The binder, a 66-residue helical minibinder, covered a stretch of strands and adjoining loops on the single-stranded DNA-binding protein from Sutterellaceae. This surface mixed aromatic rings, prolines and small side chains with polar groups and exposed backbone.

Target sequence: MNDYTPFNNAIVVYKEATVSQIVPKSGPRAGQKTSVVEFKAYRPEFEKKADGTFEKKDSKFFTVQYYGSEVSAKRIAAGIKEGMTLEVRGEVREKQFTGKDGKTMTENVIAAKGIAVSLNQPGLEVQFTKQKQQQKGQER

Starting binder: MDEMIESVAESLDPKYRKDAKRVIRRLLKAGYDDYDALYYAYSAFEGLEEGRPGAYKIVMKFLEAQ

In silico complex, binder last:
């Protein structure tokens, strides 16, 4: 039930993010809107052997979930595109579900605490966008 | 080096093996270590095999600019 283990690894987005909202019905945050960013990703896996060669292992597949404010969730989701590598820090658990054929299937679900883009990954350019036009553009 | 590249390329669709090996070699030349070069190459070609070209496009555009 509580099979969370630490996760901190690079994963490749294979399905763009969605944003949804929940309003808990009970508990200490009942009535508070919470946004959920969700995307699908995978990680190619390899084993380095003693002779210096690598063996390709089955890729692992993940559903990544991040909880935040609506503004933060929309900003984060807008930055997530299919094919990107993201470094995700958080906790991972195995979740079971029943497939269409009645078979028990497993899914790795990451409760993300941090989502990062490595500056040295190929092909992505990262820009720091200041909110300067909102602060300075409010001329009275 | 070549032995590492050949051993991993066998897991890919034959039509991509030559291109994947070339990409791995070019990523190594660009400064990535062997695990990362394999990771990024496999992200690209495994995605392409499954009809998800985003990682492939990203990696190839990077290499074009080298």
């Amino acid at each position: 039930m509580n099979d969370y283990t630490p996760f901190n690894n690079a994963i490749v987005v294979y399905k763009e993010a969605t944003v949804s909202q929940i309003v808990p019905k009970s508990g200490p945050r009942a009535g508070q809107k919470t946004s959920v960013v969700e995307f699908k990703a995978y990680r190619p896996e390899f084993e380095k052997k003693a002779d210096g060669t690598f063996e390709k292992k089955d890729s692992k597949f993940f559903t990544v979930q991040y909880y935040g404010s609506e503004v933060s969730a929309k900003r984060i989701a807008a930055g997530i595109k299919e094919g990107m590598t993201l470094e995700v820090r958080g906790e991972v658990r195995e979740k079971q579900f029943t497939g269409k054929d009645g078979k028990t299937m497993t899914e790795n679900v990451i409760a993300a605490k941090g989502i990062a883009v490595s500056l040295n990954q190929p092909g992505l350019e990262v820009q720091f966008t200041k909110q300067k036009q909102q602060q300075k553009g409010q001329e009275r | 080096m070549d032995e590492m590249i050949e051993s991993v390329a066998e897991s890919l669709d034959p039509k991509y093996r030559k291109d994947a090996k070339r990409v791995i070699r070019r990523l190594l030349k660009a400064g990535y270590d062997d695990y990362d070069a394999l990771y990024y190459a496999y992200s690209a070609f495994e995605g392409l095999e499954e009809g998800r070209p985003g990682a492939y496009k990203i990696v190839m555009k990077f290499l074009e600019a080298q």

All structures and binding outcomes here were computed, not measured. Each variant was made from the best design so far, called the reference, and compared with it. Substitutions always refer to the binder.

## Variant 1: Y40Q

Binder Tyr40, in helix 3, lay against target Gln121 and Pro122. Y40Q was predicted to strengthen binding greatly and became the reference. Glutamine kept both contacts and hydrogen-bonded to target Thr85, while binder Tyr35 and Asp36 gained bonds to target Arg43 and Asn120. These polar links may have outweighed those lost elsewhere.

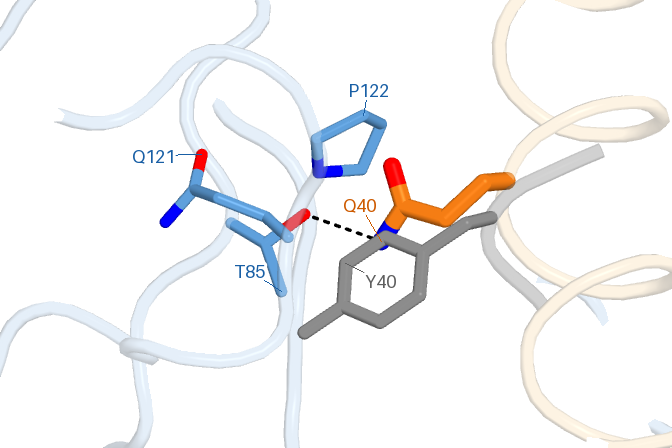
Y40Q beside target Thr85, Gln121 and Pro122, with the old side chain gray, the new one orange and the target's residues blue. In every panel, a dashed line is a polar contact in that particular model; the text counts only contacts that most of the models share.

## Variant 2: Y35V/Q40F/G47L/G54Q

Binder Tyr35, Gln40 and Gly54 had hydrogen-bonded to target Arg43, Thr85 and Glu82, respectively, and binder Gly47 had grazed target Tyr42. The variant was a poorer predicted binder. Leu47 reached target Tyr14 and Tyr42, but all three bonds disappeared and Val35 fell short of target Phe46. The added packing probably could not cover these losses.

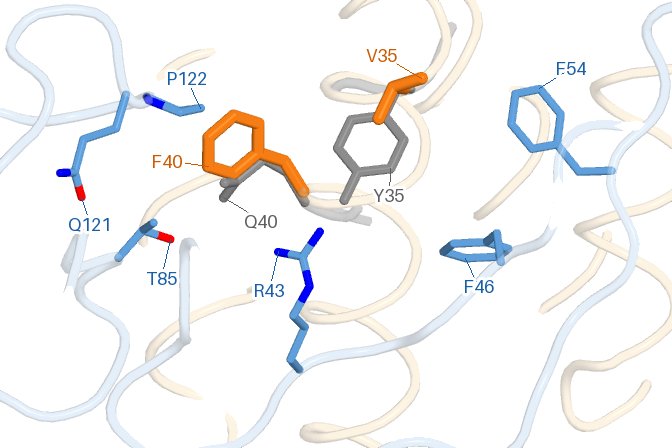
Q40F and Y35V with target Arg43, Phe46, Phe54 and Thr85.

## Variant 3: G54A

Binder Gly54, in helix 4, had bonded through its backbone to target Glu82. With alanine, the modelled interaction got much weaker. Ala54 touched that glutamate without the hydrogen bond, as Gln54 had, suggesting that even a methyl group obstructed the backbone's approach.

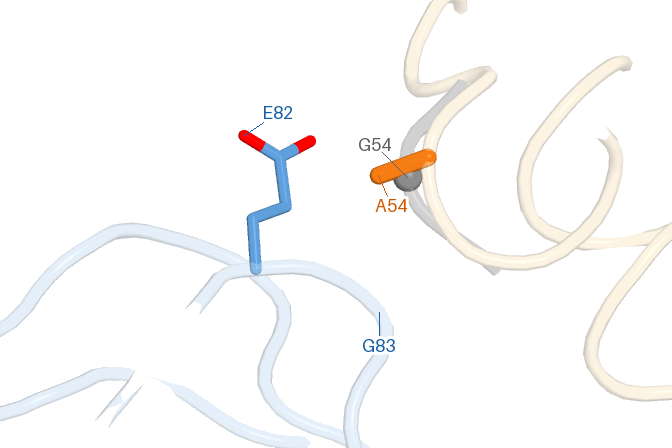
G54A beside target Glu82 and Gly83.

## Variant 4: E46F

In helix 3, binder Glu46 had rested on target Tyr42 and hydrogen-bonded to target Ser59. E46F was computed to be strongly unfavorable. The ring met target Tyr42 and Phe61 but could not replace the bond to serine, which was probably worth more than the aromatic contact.

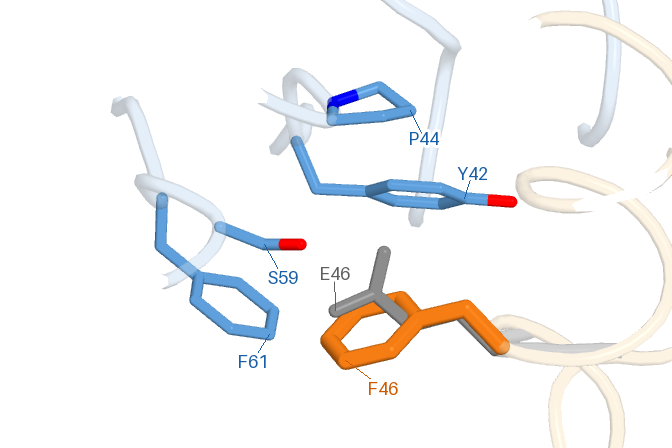
E46F with target Tyr42, Ser59 and Phe61.

## Variant 5: M4S/D13E/K18E

Binder Met4, in helix 1, had touched target Thr53 and Phe54, whereas binder Asp13 and Lys18 had no stable partners on the target. The combination was expected to hurt binding. Ser4 bonded to the backbone of target Phe54, and both new glutamates stayed off the interface. Binder Glu3 came near the like-charged target Asp51, but the contacts identified no single cause.

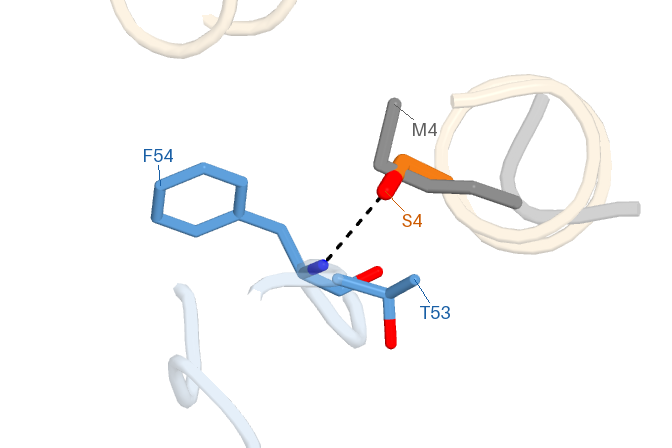
M4S beside target Thr53 and Phe54.

## Variant 6: M4T/D34W/R52L/I58Q

Binder Met4 and Asp34 had both contacted target Phe54. The binder's loop residue Arg52 had lain against target Tyr14, Lys15 and Glu82, and its Ile58 against target Gly83. Together the substitutions were predicted to weaken binding sharply. Thr4 and Leu52 kept only their aromatic partners, Trp34 made no lasting contact, and Gln58 merely brushed the surface. Thinner packing at several sites was a plausible cause.

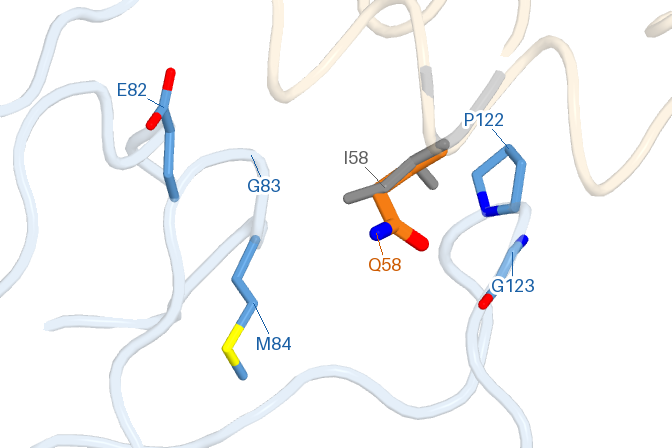
I58Q near target Gly83, Pro122 and Gly123.

## Variant 7: E46S/R52N/A55V

Binder Glu46 had bonded to target Ser59, while binder Arg52 and Ala55 had covered target Tyr14 and Gly83. This was a much poorer predicted binder. No reliable arrangement of the complex emerged, so new contacts could not be read. Ser46 may have been too short to keep the hydrogen bond.

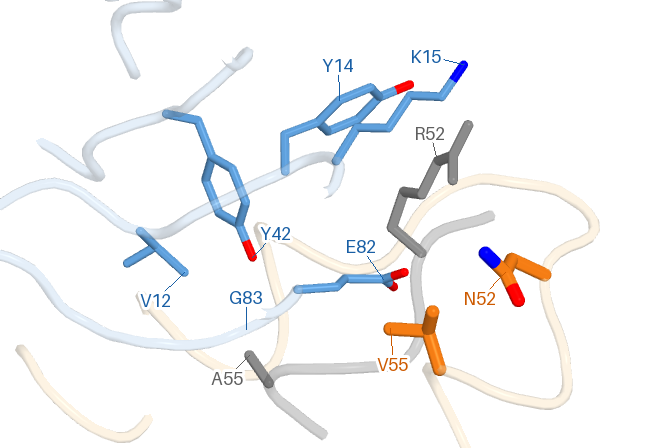
R52N and A55V, laid onto the reference's pose, near target Tyr14, Glu82 and Gly83.

## Variant 8: F62M

Binder Phe62, in helix 4, had sat on target Pro122 and Gly123. Methionine was computed to be highly unfavorable, and the binder's placement became uncertain. A flat, rigid ring probably suited this proline and glycine surface better than a flexible chain, though it may also have supported the binder's fold.

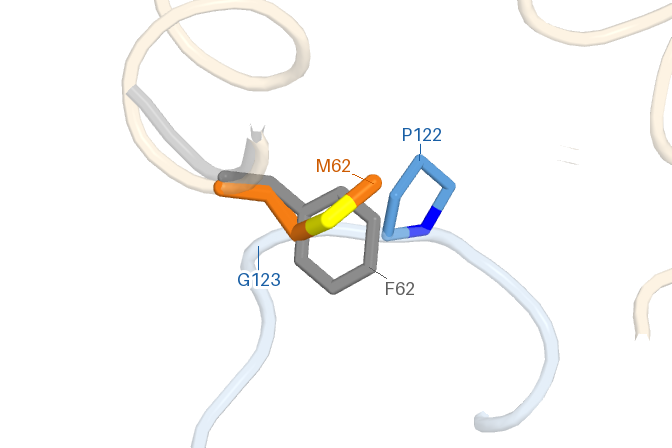
F62M beside target Pro122 and Gly123.

## Variant 9: M4S/S11H/S43A

Binder Met4 had touched target Thr53 and Phe54, binder Ser11 had scarcely reached target Lys56, and binder Ser43 had bonded through its backbone to target Tyr42. The modelled interaction got stronger, and all three substitutions joined Y40Q in the reference.

Ser4 and His11 hydrogen-bonded to the backbone of target Phe54 and Lys56, respectively, and binder Ser7 also bonded to the latter. Ala43 kept its backbone bond and added contact with target Val12. Helix 1 seemed better fastened to the exposed strand. M4S had also appeared in the unfavorable variant 5, however, and no substitution could be credited alone.

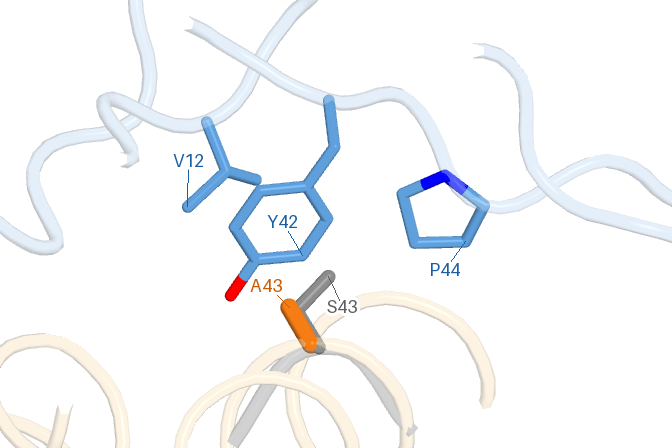
S43A with target Val12, Tyr42 and Pro44.

## Variant 10: A43W/E50Y/R52D

Binder Ala43 had nestled against target Val12 and Tyr42, and binder Glu50 and Arg52 had both touched target Tyr14. The set was expected to hurt binding severely and gave no trustworthy complex. Tryptophan may have been too bulky where the backbone approached so closely, although its effect was not isolated.

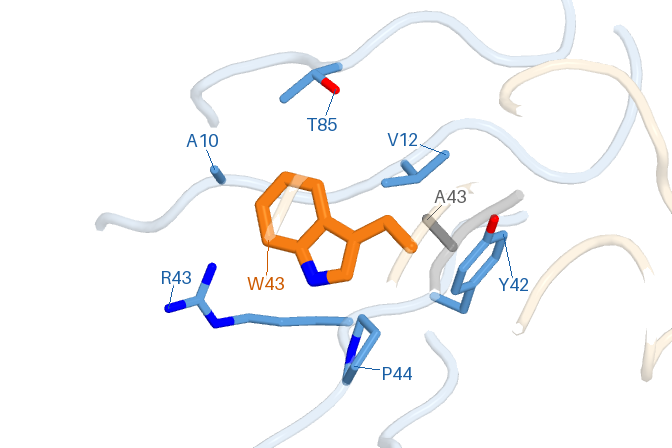
A43W among target Val12, Tyr42, Pro44 and Thr85.

## Variant 11: A55H

Binder Ala55, in helix 4, had rested on target Gly83. A55H was predicted to weaken binding. Histidine bonded to that glycine's backbone and reached target Val12, but binder Ala43 lost that valine and binder Gln40 lost target Gln121. The larger residue apparently gained contacts at its neighbors' expense.

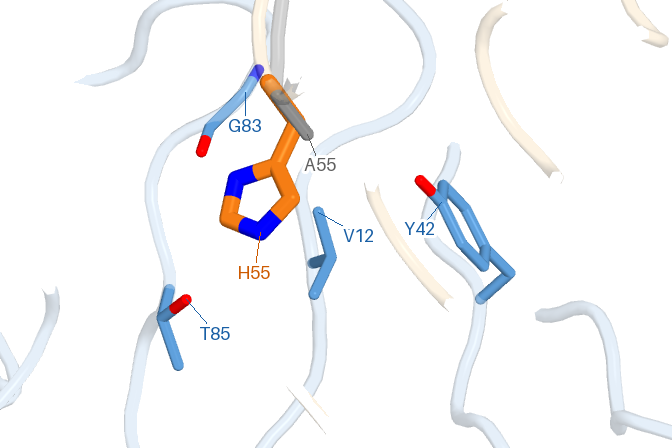
A55H near target Val12 and Gly83.

## Variant 12: Y39H/Q40D/R52Q/A55E

Binder Tyr39 had bonded to the backbone of target Ala10 and covered target Val12, Pro44 and Phe46. The partners of binder Gln40, Arg52 and Ala55 had included target Thr85, Tyr14 and Gly83, respectively. The result was a far poorer predicted binder that could not be placed with confidence. Shrinking a central ring while bringing two carboxylates onto a largely uncharged patch may have been costly.

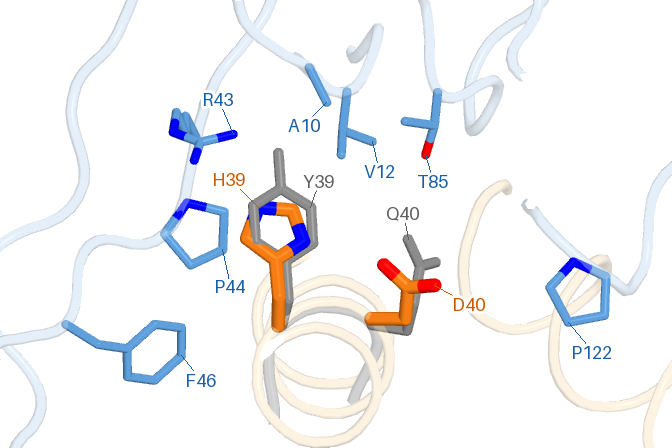
Y39H and Q40D with target Val12, Pro44, Thr85 and Pro122.

## Variant 13: R52F

Binder Arg52 had contacted target Tyr14, Glu82 and the like-charged Lys15. Phenylalanine left predicted binding about unchanged and was not adopted. It touched only target Tyr14, so relief of charge repulsion may have balanced the lost contacts.

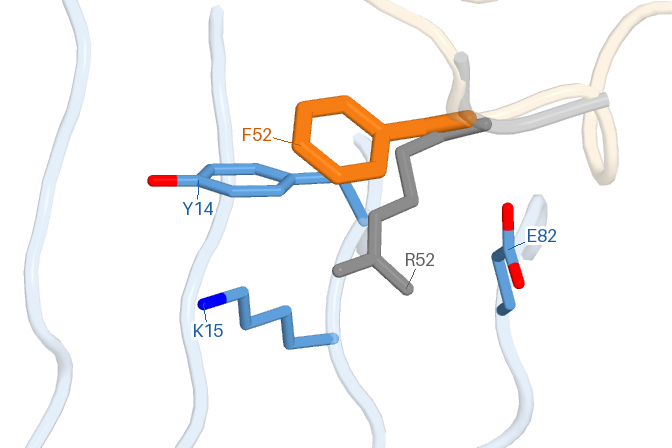
R52F beside target Tyr14, Lys15 and Glu82.

## Variant 14: S4W/S7Y/A43I

Binder Ser4 and Ser7 had bonded to the backbone of target Phe54 and Lys56, and binder Ala43 had fitted against target Val12 and Tyr42. Enlarging all three was computed to be very unfavorable. No dependable complex was obtained, possibly because the bulk kept helices 1 and 3 from settling onto the strands.

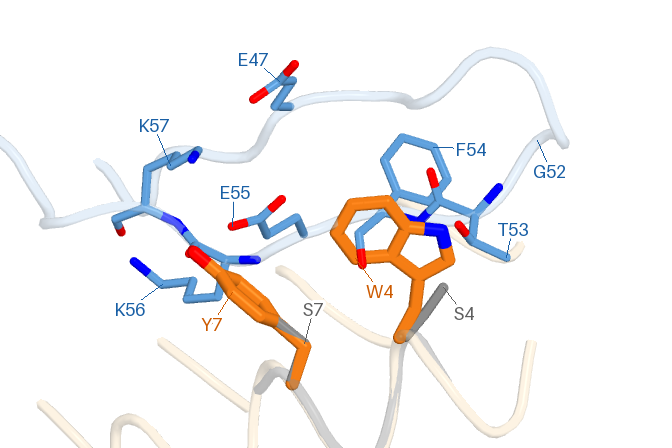
S7Y and S4W, laid onto the reference's pose, along target Thr53, Phe54 and Lys56.

## Variant 15: A41G

Binder Ala41, in helix 3, had made no persistent contact with the target. The modelled interaction got weaker with A41G. Glycine made none either, but binder Ala43 lost touch with target Val12. The effect was probably indirect, since glycine tends to destabilize helices.

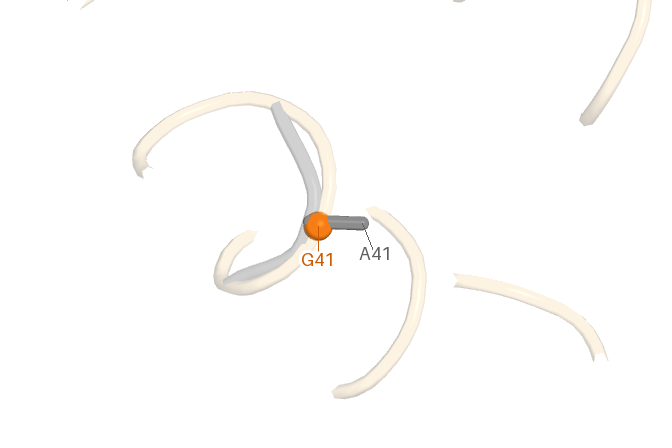
A41G, with no target residue close enough to be drawn.

## Variant 16: S4M/Q40R/R52V/A55I

Binder Ser4 and Gln40 had hydrogen-bonded to target Phe54 and Thr85, while binder Arg52 and Ala55 had leaned on target Tyr14 and Gly83. These substitutions were expected to hurt binding greatly. Met4 and Ile55 added contacts with target Thr53 and Val12, but both bonds vanished, as did those from binder Ser7 and His11 to target Lys56. Extra nonpolar contact seemed a poor exchange for them.

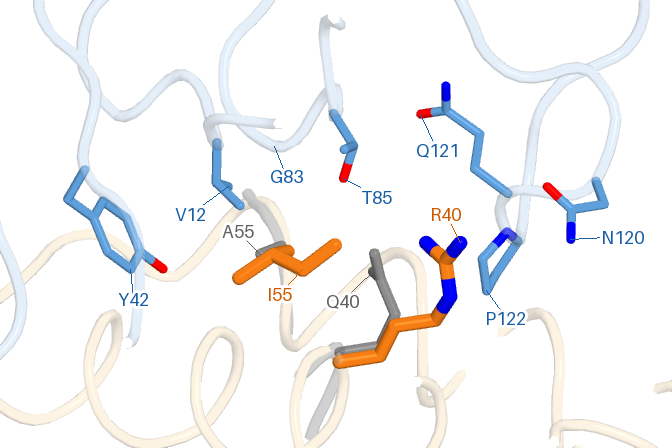
Q40R and A55I with target Val12, Gly83, Thr85 and Pro122.

## Variant 17: Y39F/Q40Y/E49Q/R52F

Binder Tyr39 and Gln40 had hydrogen-bonded to target Ala10 and Thr85. Binder Glu49 had no regular target partner, and binder Arg52 had touched target Tyr14, Lys15 and Glu82. The variant was a better predicted binder, and all four substitutions entered the reference.

Phe39 lay against target Ala10, Val12, Arg43, Pro44 and Phe46, and the restored Tyr40 against target Thr85, Gln121 and Pro122. Phe52 kept target Tyr14, and Gln49 stayed off the interface. Broad aromatic packing may have repaid the lost bonds. Since R52F alone had been neutral and glutamine had earlier beaten tyrosine at position 40, the gain probably depended on the other substitutions or on the combination.

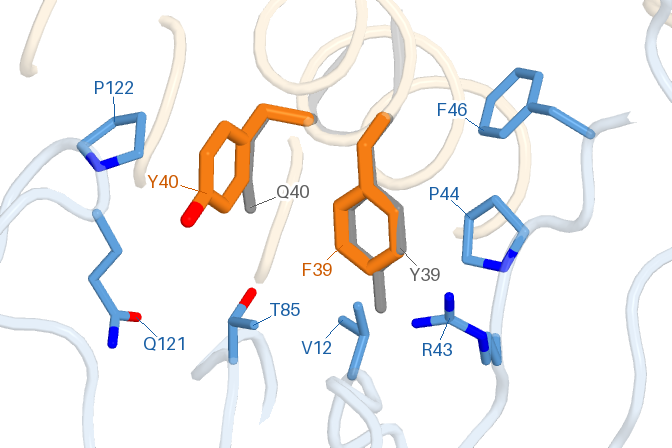
Y39F and Q40Y with target Val12, Pro44, Phe46, Thr85 and Pro122.

## Variant 18: S4T

Binder Ser4 had touched target Phe54 and bonded to its backbone. S4T was computed to be roughly neutral, so serine stayed. Threonine retained the contact without the bond, suggesting that this bond was individually dispensable.

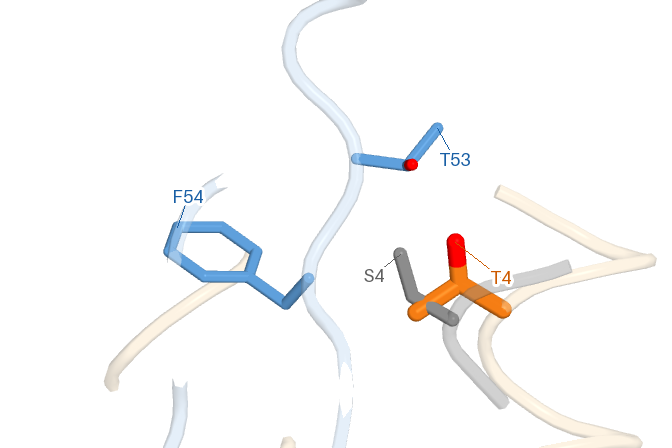
S4T beside target Thr53 and Phe54.

## Variant 19: A43D

Binder Ala43 had bonded through its backbone to target Tyr42. Aspartate was predicted to weaken binding greatly. It preserved the bond and pressed against target Val12 and Pro44, nonpolar neighbors that probably stripped water from its charge without offering a partner.

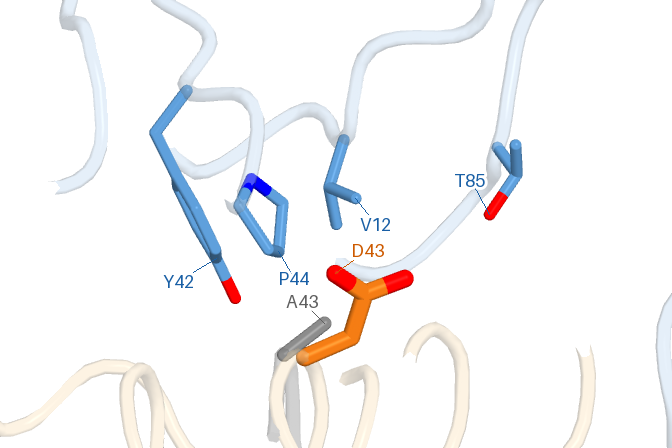
A43D among target Val12, Tyr42 and Pro44.

## What the predictions favored

Variant 17 was the best design overall and a far better predicted binder than the start. It carried M4S/S11H/Y39F/S43A/E49Q/R52F, with position 40 back at tyrosine.

Final binder: MDESIESVAEHLDPKYRKDAKRVIRRLLKAGYDDYDALFYAYAAFEGLQEGFPGAYKIVMKFLEAQ

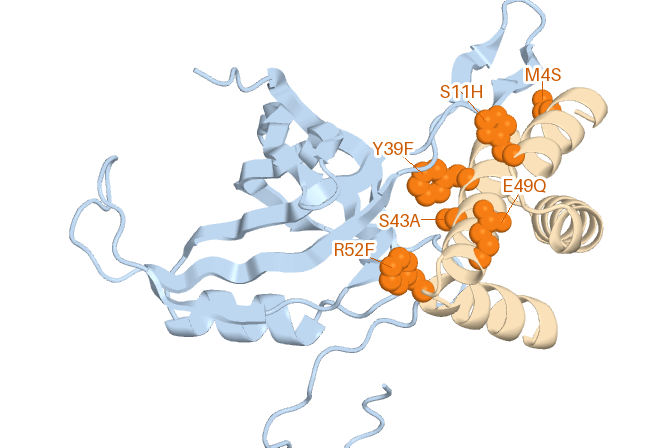
The final complex, with the target pale blue, the binder pale orange and side chains that differ from the start as orange spheres.

The predictions favored an aromatic and aliphatic face on helix 3. Binder Tyr35 and Leu38 covered target Phe46 and Phe54, and binder Phe39 spanned the patch around target Val12 and Pro44. Binder position 40 accepted glutamine or tyrosine, depending on context, beside target Thr85 and Pro122. Binder Phe62 supplied a ring against the same proline.

Around this center, the models preferred hydrogen bonds from binder Ser4, Ser7 and His11 to the target's strand backbone, and from binder Glu46 to target Ser59. Small residues suited the binder's close approaches at Ala43, Gly54 and Ala55, while position 4 tolerated threonine and position 52 took arginine or phenylalanine. The predictions argued against charge or bulk at those close approaches, glycine at position 41, trading Glu46 for a ring, and giving up the ring at position 62.